Student: The target is a Trp operon repressor homolog: MSTTPETADFTEWQQVVDLLRQAALEQKDDVMLKLLLTPDEREALLARVNILHELMNGQRSQRKISELLGVGVATITRGSNELKHQSDDTKEWLASLLKKQQQ

The starting binder is a nanobody, numbered sequentially along its chain: EVQLVESGGGTVQPGGSLRLSCEVSGTIFGILRRGWDRQAPGKQRELVATIDVLGDIHYADSVKGRFAISRDKDKNTVYLEMNNLKPEDTAVYYCDVKRLVPGTGAVADSWGQGTQVTVSS

Structure prediction before any mutation:
């Protein structure tokens, strides 16, 4: 019916999370990410994954990470601060996940 | 393979302005930084300005307040607006990118052939 008030059907972050979870269960995560994100946003995600991996690894200083990846030190500092606010369980899970991707 | 084509160079008088453009084409995914270098005769190539994939901008001290880097994401184009040009800005200006190379984990730098900027009385 076309008489419904104009409203958005998706209004909460958890609704986005639920869509992504379902897409991944159906092996459509690549398609969903490409539909939701522009090429630039996908490149930003790639950069953020590499930053996160370097910070979890702990082998390079933030300056050396910046030199390696070509991203600004301010961006790396923000990533470090966000990681510090995560629980130990989340950090341990993330470390395990990233190690498995290197196999 | 990434291709970089610079344009917009030329000859101007001191105090003048130019706008350089760099069109980036080919395999453009994985570019984490875009920027401009310059090389004057007999001098080392120097970094002029950069913009990273997350929007962080850096300028060499010699150009701060006079030059502005920007990009058009839809056109895969990077710009350098150069104002209040001085004779010491005379150089070949190169567009460059830093890119993650798929499948290797390597980080590679690529640059174009350059465009001449000449500032003379």
């Amino acid at each position: 019916m076309s008489t419904t008030p104009e409203t958005a059907d998706f209004t909460e972050w958890q609704q986005v999370v639920d869509l992504l979870r379902q897409a991944a269960l159906e092996q459509k995560d690549d398609v969903m990410l490409k539909l939701l994100l522009t090429p630039d946003e996908r490149e930003a995600l790639l950069a953020r994954v590499n930053i996160l991996h370097e910070l979890m690894n702990g082998q390079r200083s933030q300056r050396k990470i910046s030199e390696l990846l070509g991203v600004g030190v301010a961006t790396i500092t923000r990533g470090s601060n966000e990681l510090k606010h995560q629980s130990d369980d989340t950090k341990e899970w993330l470390a395990s996940l990233l190690k498995k991707q290197q196999q | 393979e990434v291709q970089l084509v610079e344009s917009g160079g030329g000859t101007v008088q001191p105090g003048g302005s130019l706008r350089l453009s760099c069109e980036v084409s080919g395999t453009i995914f994985g570019i984490l930084r875009r920027g401009w270098d310059r090389q004057a005769p007999g001098k080392q190539r120097e970094l002029v300005a950069t913009i990273d994939v997350l929007g962080d901008i850096h300028y060499a001290d010699s150009v701060k307040g006079r030059f502005a880097i920007s990009r058009d994401k839809d056109k895969n184009t990077v710009y350098l607006e150069m104002n209040n040009l001085k004779p010491e800005d005379t150089a070949v200006y190169y567009c460059d990118v830093k890119r993650l190379v798929p499948g290797t984990g390597a980080v590679a730098d690529s640059w174009g052939q350059g465009t001449q900027v000449t500032v003379s009385s």

How does it sit?

Tutor: It lies against the target's helical residues from Asp40 to Ile51 and the stretch from Leu68 to Thr75, which includes a loop. The binder's CDR1 holds target Glu43 through backbone hydrogen bonds from Gly30 and Ile31 and a salt bridge from Arg34. CDR2 reaches target Ala44 and the loop, CDR3 touches target Leu46, Leu68 and Gly70, and framework Arg71 pairs with target Asp40. All structures and binding outcomes here are computed, not measured.

Student: Binder Leu32, in CDR1, rests on target Ala47 and Leu69. Does L32F hurt or help binding?

Tutor: It is predicted to help, and this design becomes the reference, the best so far, on which edits are made. Phe32 keeps those contacts and adds target Leu46, while binder Asp52 gains a hydrogen bond to target Thr75. The larger ring probably covers this nonpolar patch better.

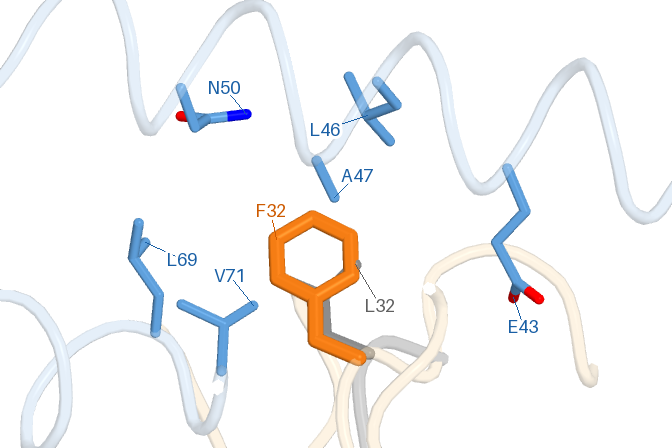
L32F near target Leu46, Ala47 and Leu69, with the old side chain gray, the new one orange and the target blue. Throughout, dashed lines are the polar contacts of just the one model drawn; some don't hold up in repeat predictions, and the text doesn't count them.

Student: In CDR2, Leu54 touches target Ala44, Arg48 and Thr75. With L54F, is binding increased, decreased or unchanged?

Tutor: Increased, in the prediction, so the reference takes this edit too. Phe54 also reaches target Ala47, Ile51 and Val71, apparently filling a largely hydrophobic site. Binder Asp56 replaces Asp52 in hydrogen bonding to target Thr75, and binder Lys73 forms a salt bridge with target Asp40.

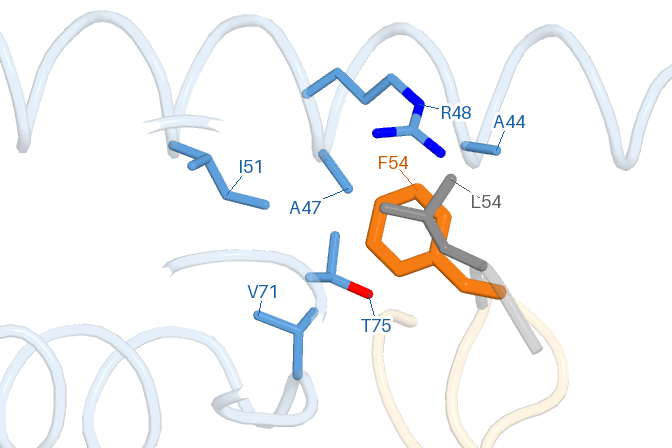
L54F among target Ala44, Ala47, Arg48, Ile51, Val71 and Thr75.

Student: Its neighbor Val53 lies against target Glu43 and Ala44. What does V53I do to predicted affinity?

Tutor: Predicted affinity holds steady, and the reference keeps valine. Isoleucine touches the same residues, so its extra carbon seems to add little.

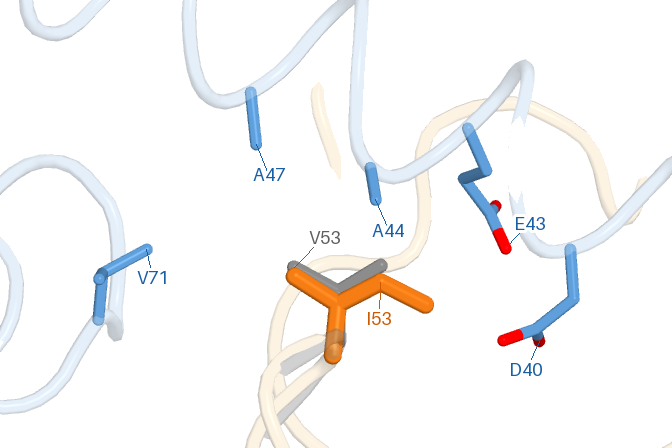
V53I beside target Glu43 and Ala44.

Student: Ile31's backbone hydrogen bonds to target Glu43, and Phe32 covers target Leu46, Ala47 and Leu69. Is I31T/F32S harmful or helpful?

Tutor: Harmful, by the prediction, so the reference stands. Thr31 only grazes target Glu43, and Ser32 trades the ring's packing for a hydrogen bond to the backbone of target Leu69. That looks a poor exchange on a nonpolar surface, though the edits' effects cannot be separated.

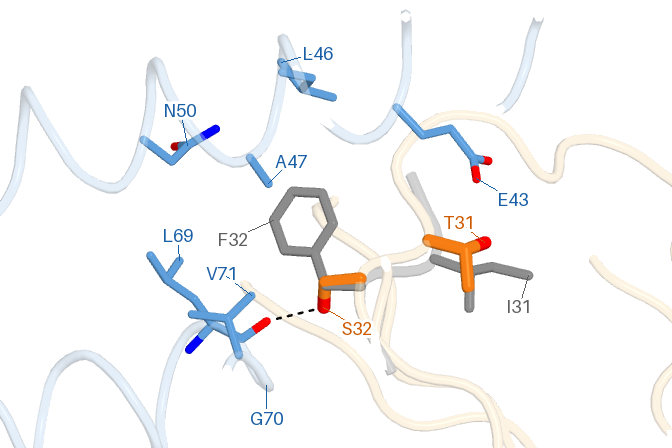
I31T/F32S near target Glu43, Leu46, Ala47 and Leu69.

Student: Gly105, in CDR3, has no lasting contact with the target. Does G105A hurt or help?

Tutor: Neither, as modelled, and it is not kept. Alanine makes no lasting contact either, which probably explains the indifference.

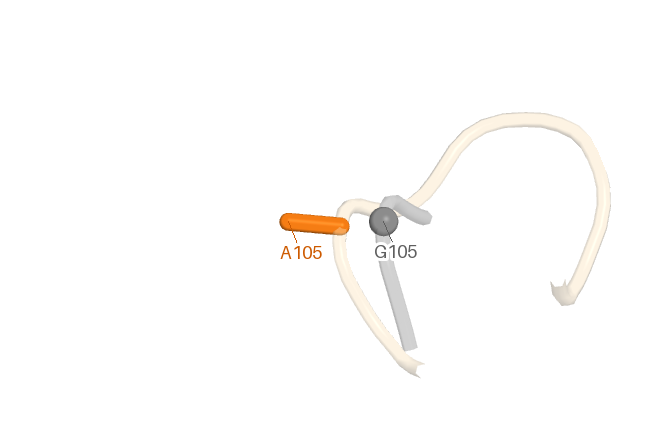
G105A, with no target residue close enough to be drawn.

Student: Val53 touches target Glu43 and Ala44, and Lys98 in CDR3 touches target Gly70. How would you classify binding with V53I/K98H?

Tutor: As increased, in the model, and both edits enter the reference. Ile53 keeps valine's contacts, while His98 packs against target Leu69 and Gly70 and hydrogen bonds to the backbone of target Leu68. Since V53I alone was neutral, histidine is the likelier source of the gain, its ring offering both a flat surface and a polar nitrogen.

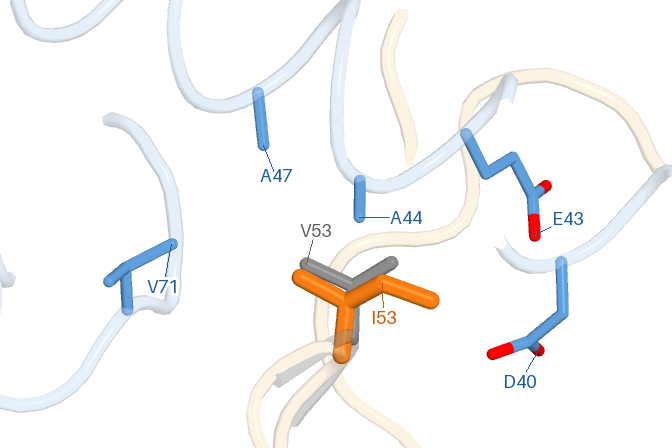
The V53I edit of this design, beside target Glu43 and Ala44.

Student: Asp52 in CDR2 touches target Val71 and hydrogen bonds to the backbone of target Gly72. Val107 in CDR3 meets target Leu68. How does predicted affinity change with D52W/V107Y?

Tutor: It falls sharply, and the reference stays. The model cannot place this binder with confidence, so there are no reliable contacts to read. Crowding by either large ring, or loss of the aspartate's hydrogen bond, could be responsible.

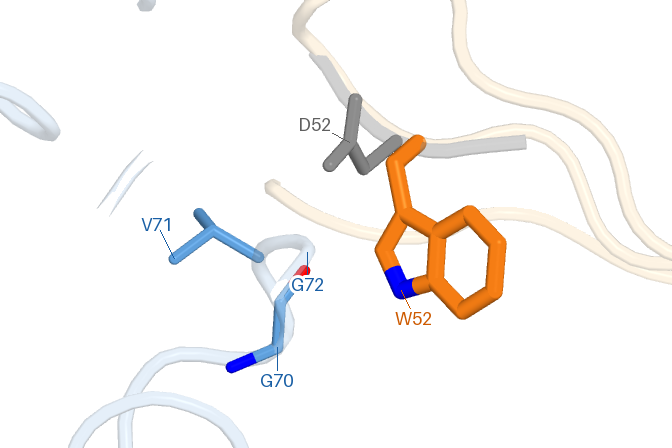
The D52W edit by target Gly70, Val71 and Gly72.

Student: Phe29 in CDR1 lies along target Arg42, Glu43 and Leu46. Is F29Y harmful or helpful to the complex?

Tutor: Roughly neutral in the prediction, so Phe29 stays. Tyrosine retains only target Leu46, and binder Arg34 loses its salt bridge to target Glu43. The contacts don't explain why this costs so little.

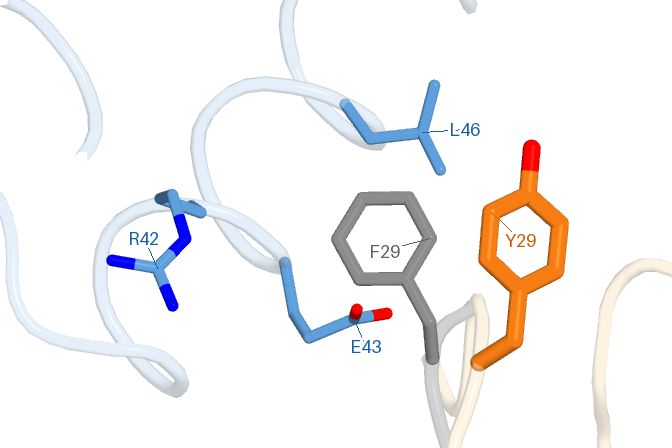
F29Y beside target Arg42, Glu43 and Leu46.

Student: Phe54 spans target Ala44, Ala47, Arg48, Ile51, Val71 and Thr75. Does F54L hurt or help now?

Tutor: It is predicted to hurt, and the reference keeps phenylalanine. Leucine gives up target Ala47, Ile51 and Val71. This mirrors the earlier gain and supports the idea that the ring's reach matters.

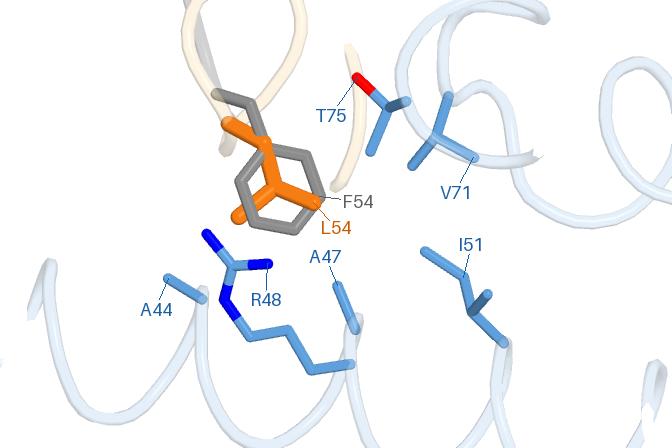
F54L among target Ala44, Ala47, Arg48, Ile51, Val71 and Thr75.

Student: Phe29 touches target Arg42, Glu43 and Leu46, and Asp56 in CDR2 hydrogen bonds to target Thr75. Where does F29L/D56S leave binding?

Tutor: Essentially unchanged, as computed, and neither edit is kept. Leu29 makes the ring's contacts, Ser56 just brushes target Gly72, and binder Gly30 loses its backbone hydrogen bond to target Glu43. Neither that bond nor the one to target Thr75 appears essential here.

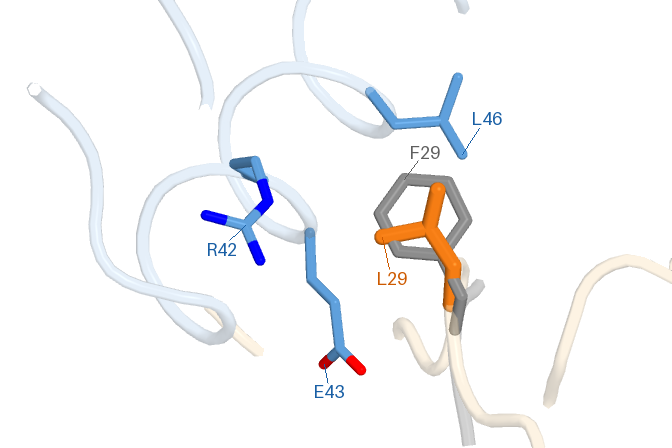
The F29L edit beside target Arg42, Glu43 and Leu46.

Student: Ile31 has its backbone bond to target Glu43, and Leu100 in CDR3 rests on target Leu46. What happens to predicted affinity with I31F/L100G?

Tutor: It drops steeply, leaving the reference in place. Phe31 hardly meets target Glu43, and Gly100 only skims target Leu68. Binder Phe54 loses target Ile51, and binder Asp56 and His98 lose their hydrogen bonds. New contacts with the target's loop, from binder Phe32, Arg33 and Asp56, suggest a shifted fit that fails to compensate. Either edit could be the cause.

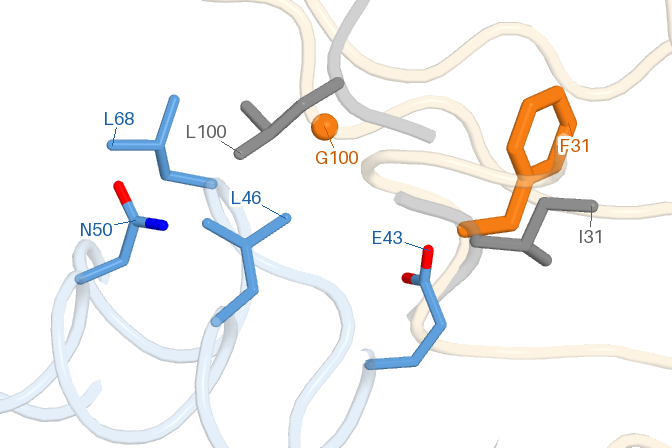
I31F/L100G near target Glu43, Leu46, Asn50 and Leu68.

Student: Ile53 sits against target Glu43 and Ala44, with target Asp40 nearby. Would I53R be harmful or helpful?

Tutor: Very harmful, according to the model, so isoleucine stays. Arg53 keeps the packing and forms salt bridges with target Asp40 and Glu43, but binder Arg34 loses its own to target Glu43, and binder Phe54 slips off target Ile51. Burying a charge is costly, and the long side chain may also disturb its neighbors' fit.

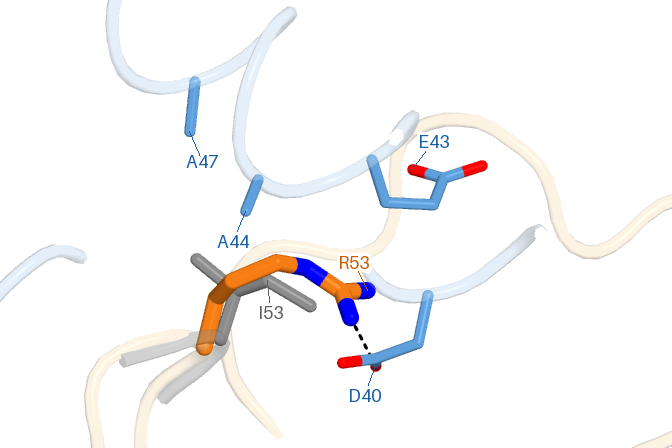
I53R near target Asp40, Glu43, Ala44 and Ala47.

Student: Gly30 hydrogen bonds through its backbone to target Glu43, and Phe32 covers target Leu46, Ala47 and Leu69. Does G30F/F32Y hurt or help?

Tutor: It is predicted to hurt badly, and the reference stands. Phe30 touches target Leu46, while Tyr32 leaves that residue and hydrogen bonds to target Asn50. Binder positions 30 and 31 lose their backbone bonds to target Glu43, and binder Phe29 loses target Arg42 and Leu46. CDR1 seems displaced, though this design cannot show which edit does it.

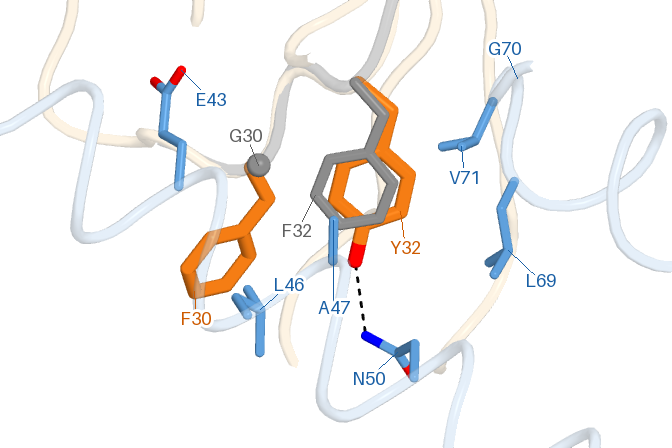
G30F/F32Y near target Glu43, Leu46, Ala47, Asn50 and Leu69.

Student: Leu100 contacts target Leu46. With L100T alone, is binding increased, decreased or unchanged?

Tutor: About unchanged, in the prediction, and leucine is retained. Threonine scarcely reaches target Leu46, and binder His98 stops packing against target Gly70. Those contacts probably contribute little.

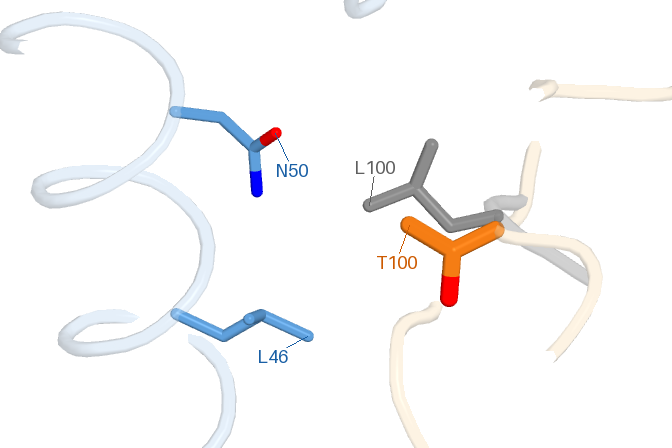
L100T near target Leu46 and Asn50.

Student: Back to Gly30 and its backbone bond to target Glu43. How does G30L alone change predicted affinity?

Tutor: It falls a long way, so glycine stays. Leu30 packs against target Glu43, Leu46 and Ala47, but the hydrogen bond goes. Binder Phe29 loses target Arg42 and Glu43, and binder Phe32 moves from target Leu46 toward Asn50 and Val71. Since F29L/D56S lost the same bond harmlessly, bulk is the likelier problem: glycine may let CDR1 lie close to the helix, which also fits G30F/F32Y.

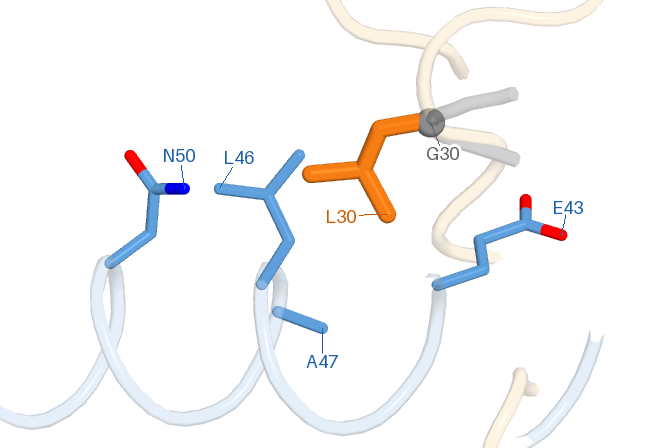
G30L beside target Glu43, Leu46, Ala47 and Asn50.

Student: Phe54 reaches from target Ala44, Arg48 and Thr75 across to Ala47, Ile51 and Val71. Is F54I harmful or helpful?

Tutor: Strongly harmful, as modelled, and it is not adopted. Like leucine, isoleucine keeps only target Ala44, Arg48 and Thr75. The contacts don't explain its larger penalty, though branching close to the backbone may fit poorly here.

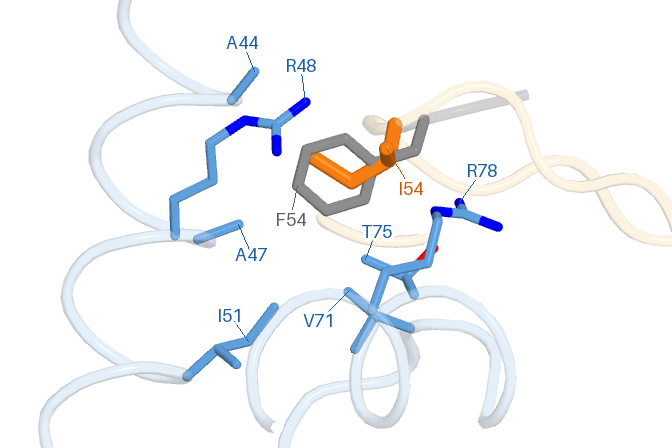
F54I among target Ala44, Ala47, Arg48, Ile51, Val71 and Thr75.

Student: And F54K, replacing the same ring beside target Arg48, Ile51 and Val71: does it hurt or help?

Tutor: The model has it hurting severely, so the reference is unchanged. No dependable binding arrangement emerges. Lysine would presumably bring a positive charge into a mostly nonpolar site beside target Arg48, which is also positive.

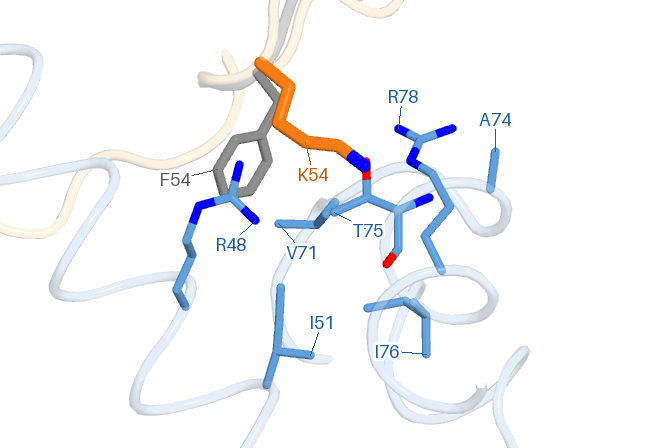
F54K laid onto the earlier design's pose, near target Arg48, Ile51, Val71 and Thr75.

Student: Which design is best overall?

Tutor: The one carrying L32F/V53I/L54F/K98H. It is predicted to bind far better than the start, with a confidently modelled interface: EVQLVESGGGTVQPGGSLRLSCEVSGTIFGIFRRGWDRQAPGKQRELVATIDIFGDIHYADSVKGRFAISRDKDKNTVYLEMNNLKPEDTAVYYCDVHRLVPGTGAVADSWGQGTQVTVSS

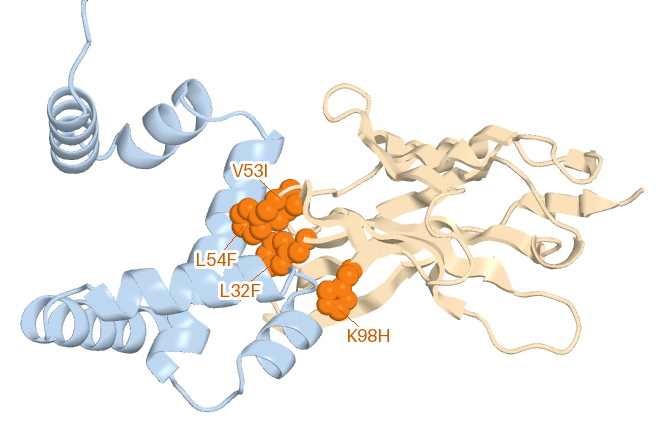
The final complex, with the target pale blue, the binder pale orange and side chains that differ from the start as orange spheres.

Student: So what does this target want from a binder?

Tutor: The predictions favor phenylalanine at binder position 32, over target Leu46, Ala47 and Leu69, and at 54, reaching target Ala47, Ile51 and Val71. They favor glycine at 30, a compact hydrophobic residue such as valine or isoleucine at 53, and probably histidine at 98, hydrogen bonding to the backbone of target Leu68. Around these, the best design holds target Glu43 with the CDR1 backbone and Arg34, and target Asp40 with binder Arg71 and Lys73.

Binder positions 29, 56, 100 and 105 tolerate some modest changes. The predictions disfavor bulk at 30, arginine at 53, and aliphatic or positively charged replacements at 54. Ile31, Asp52 and Val107 were changed only in paired edits that fared worse, so keeping them is the cautious choice. New salt bridges or packing are not favored when they unsettle the existing fit.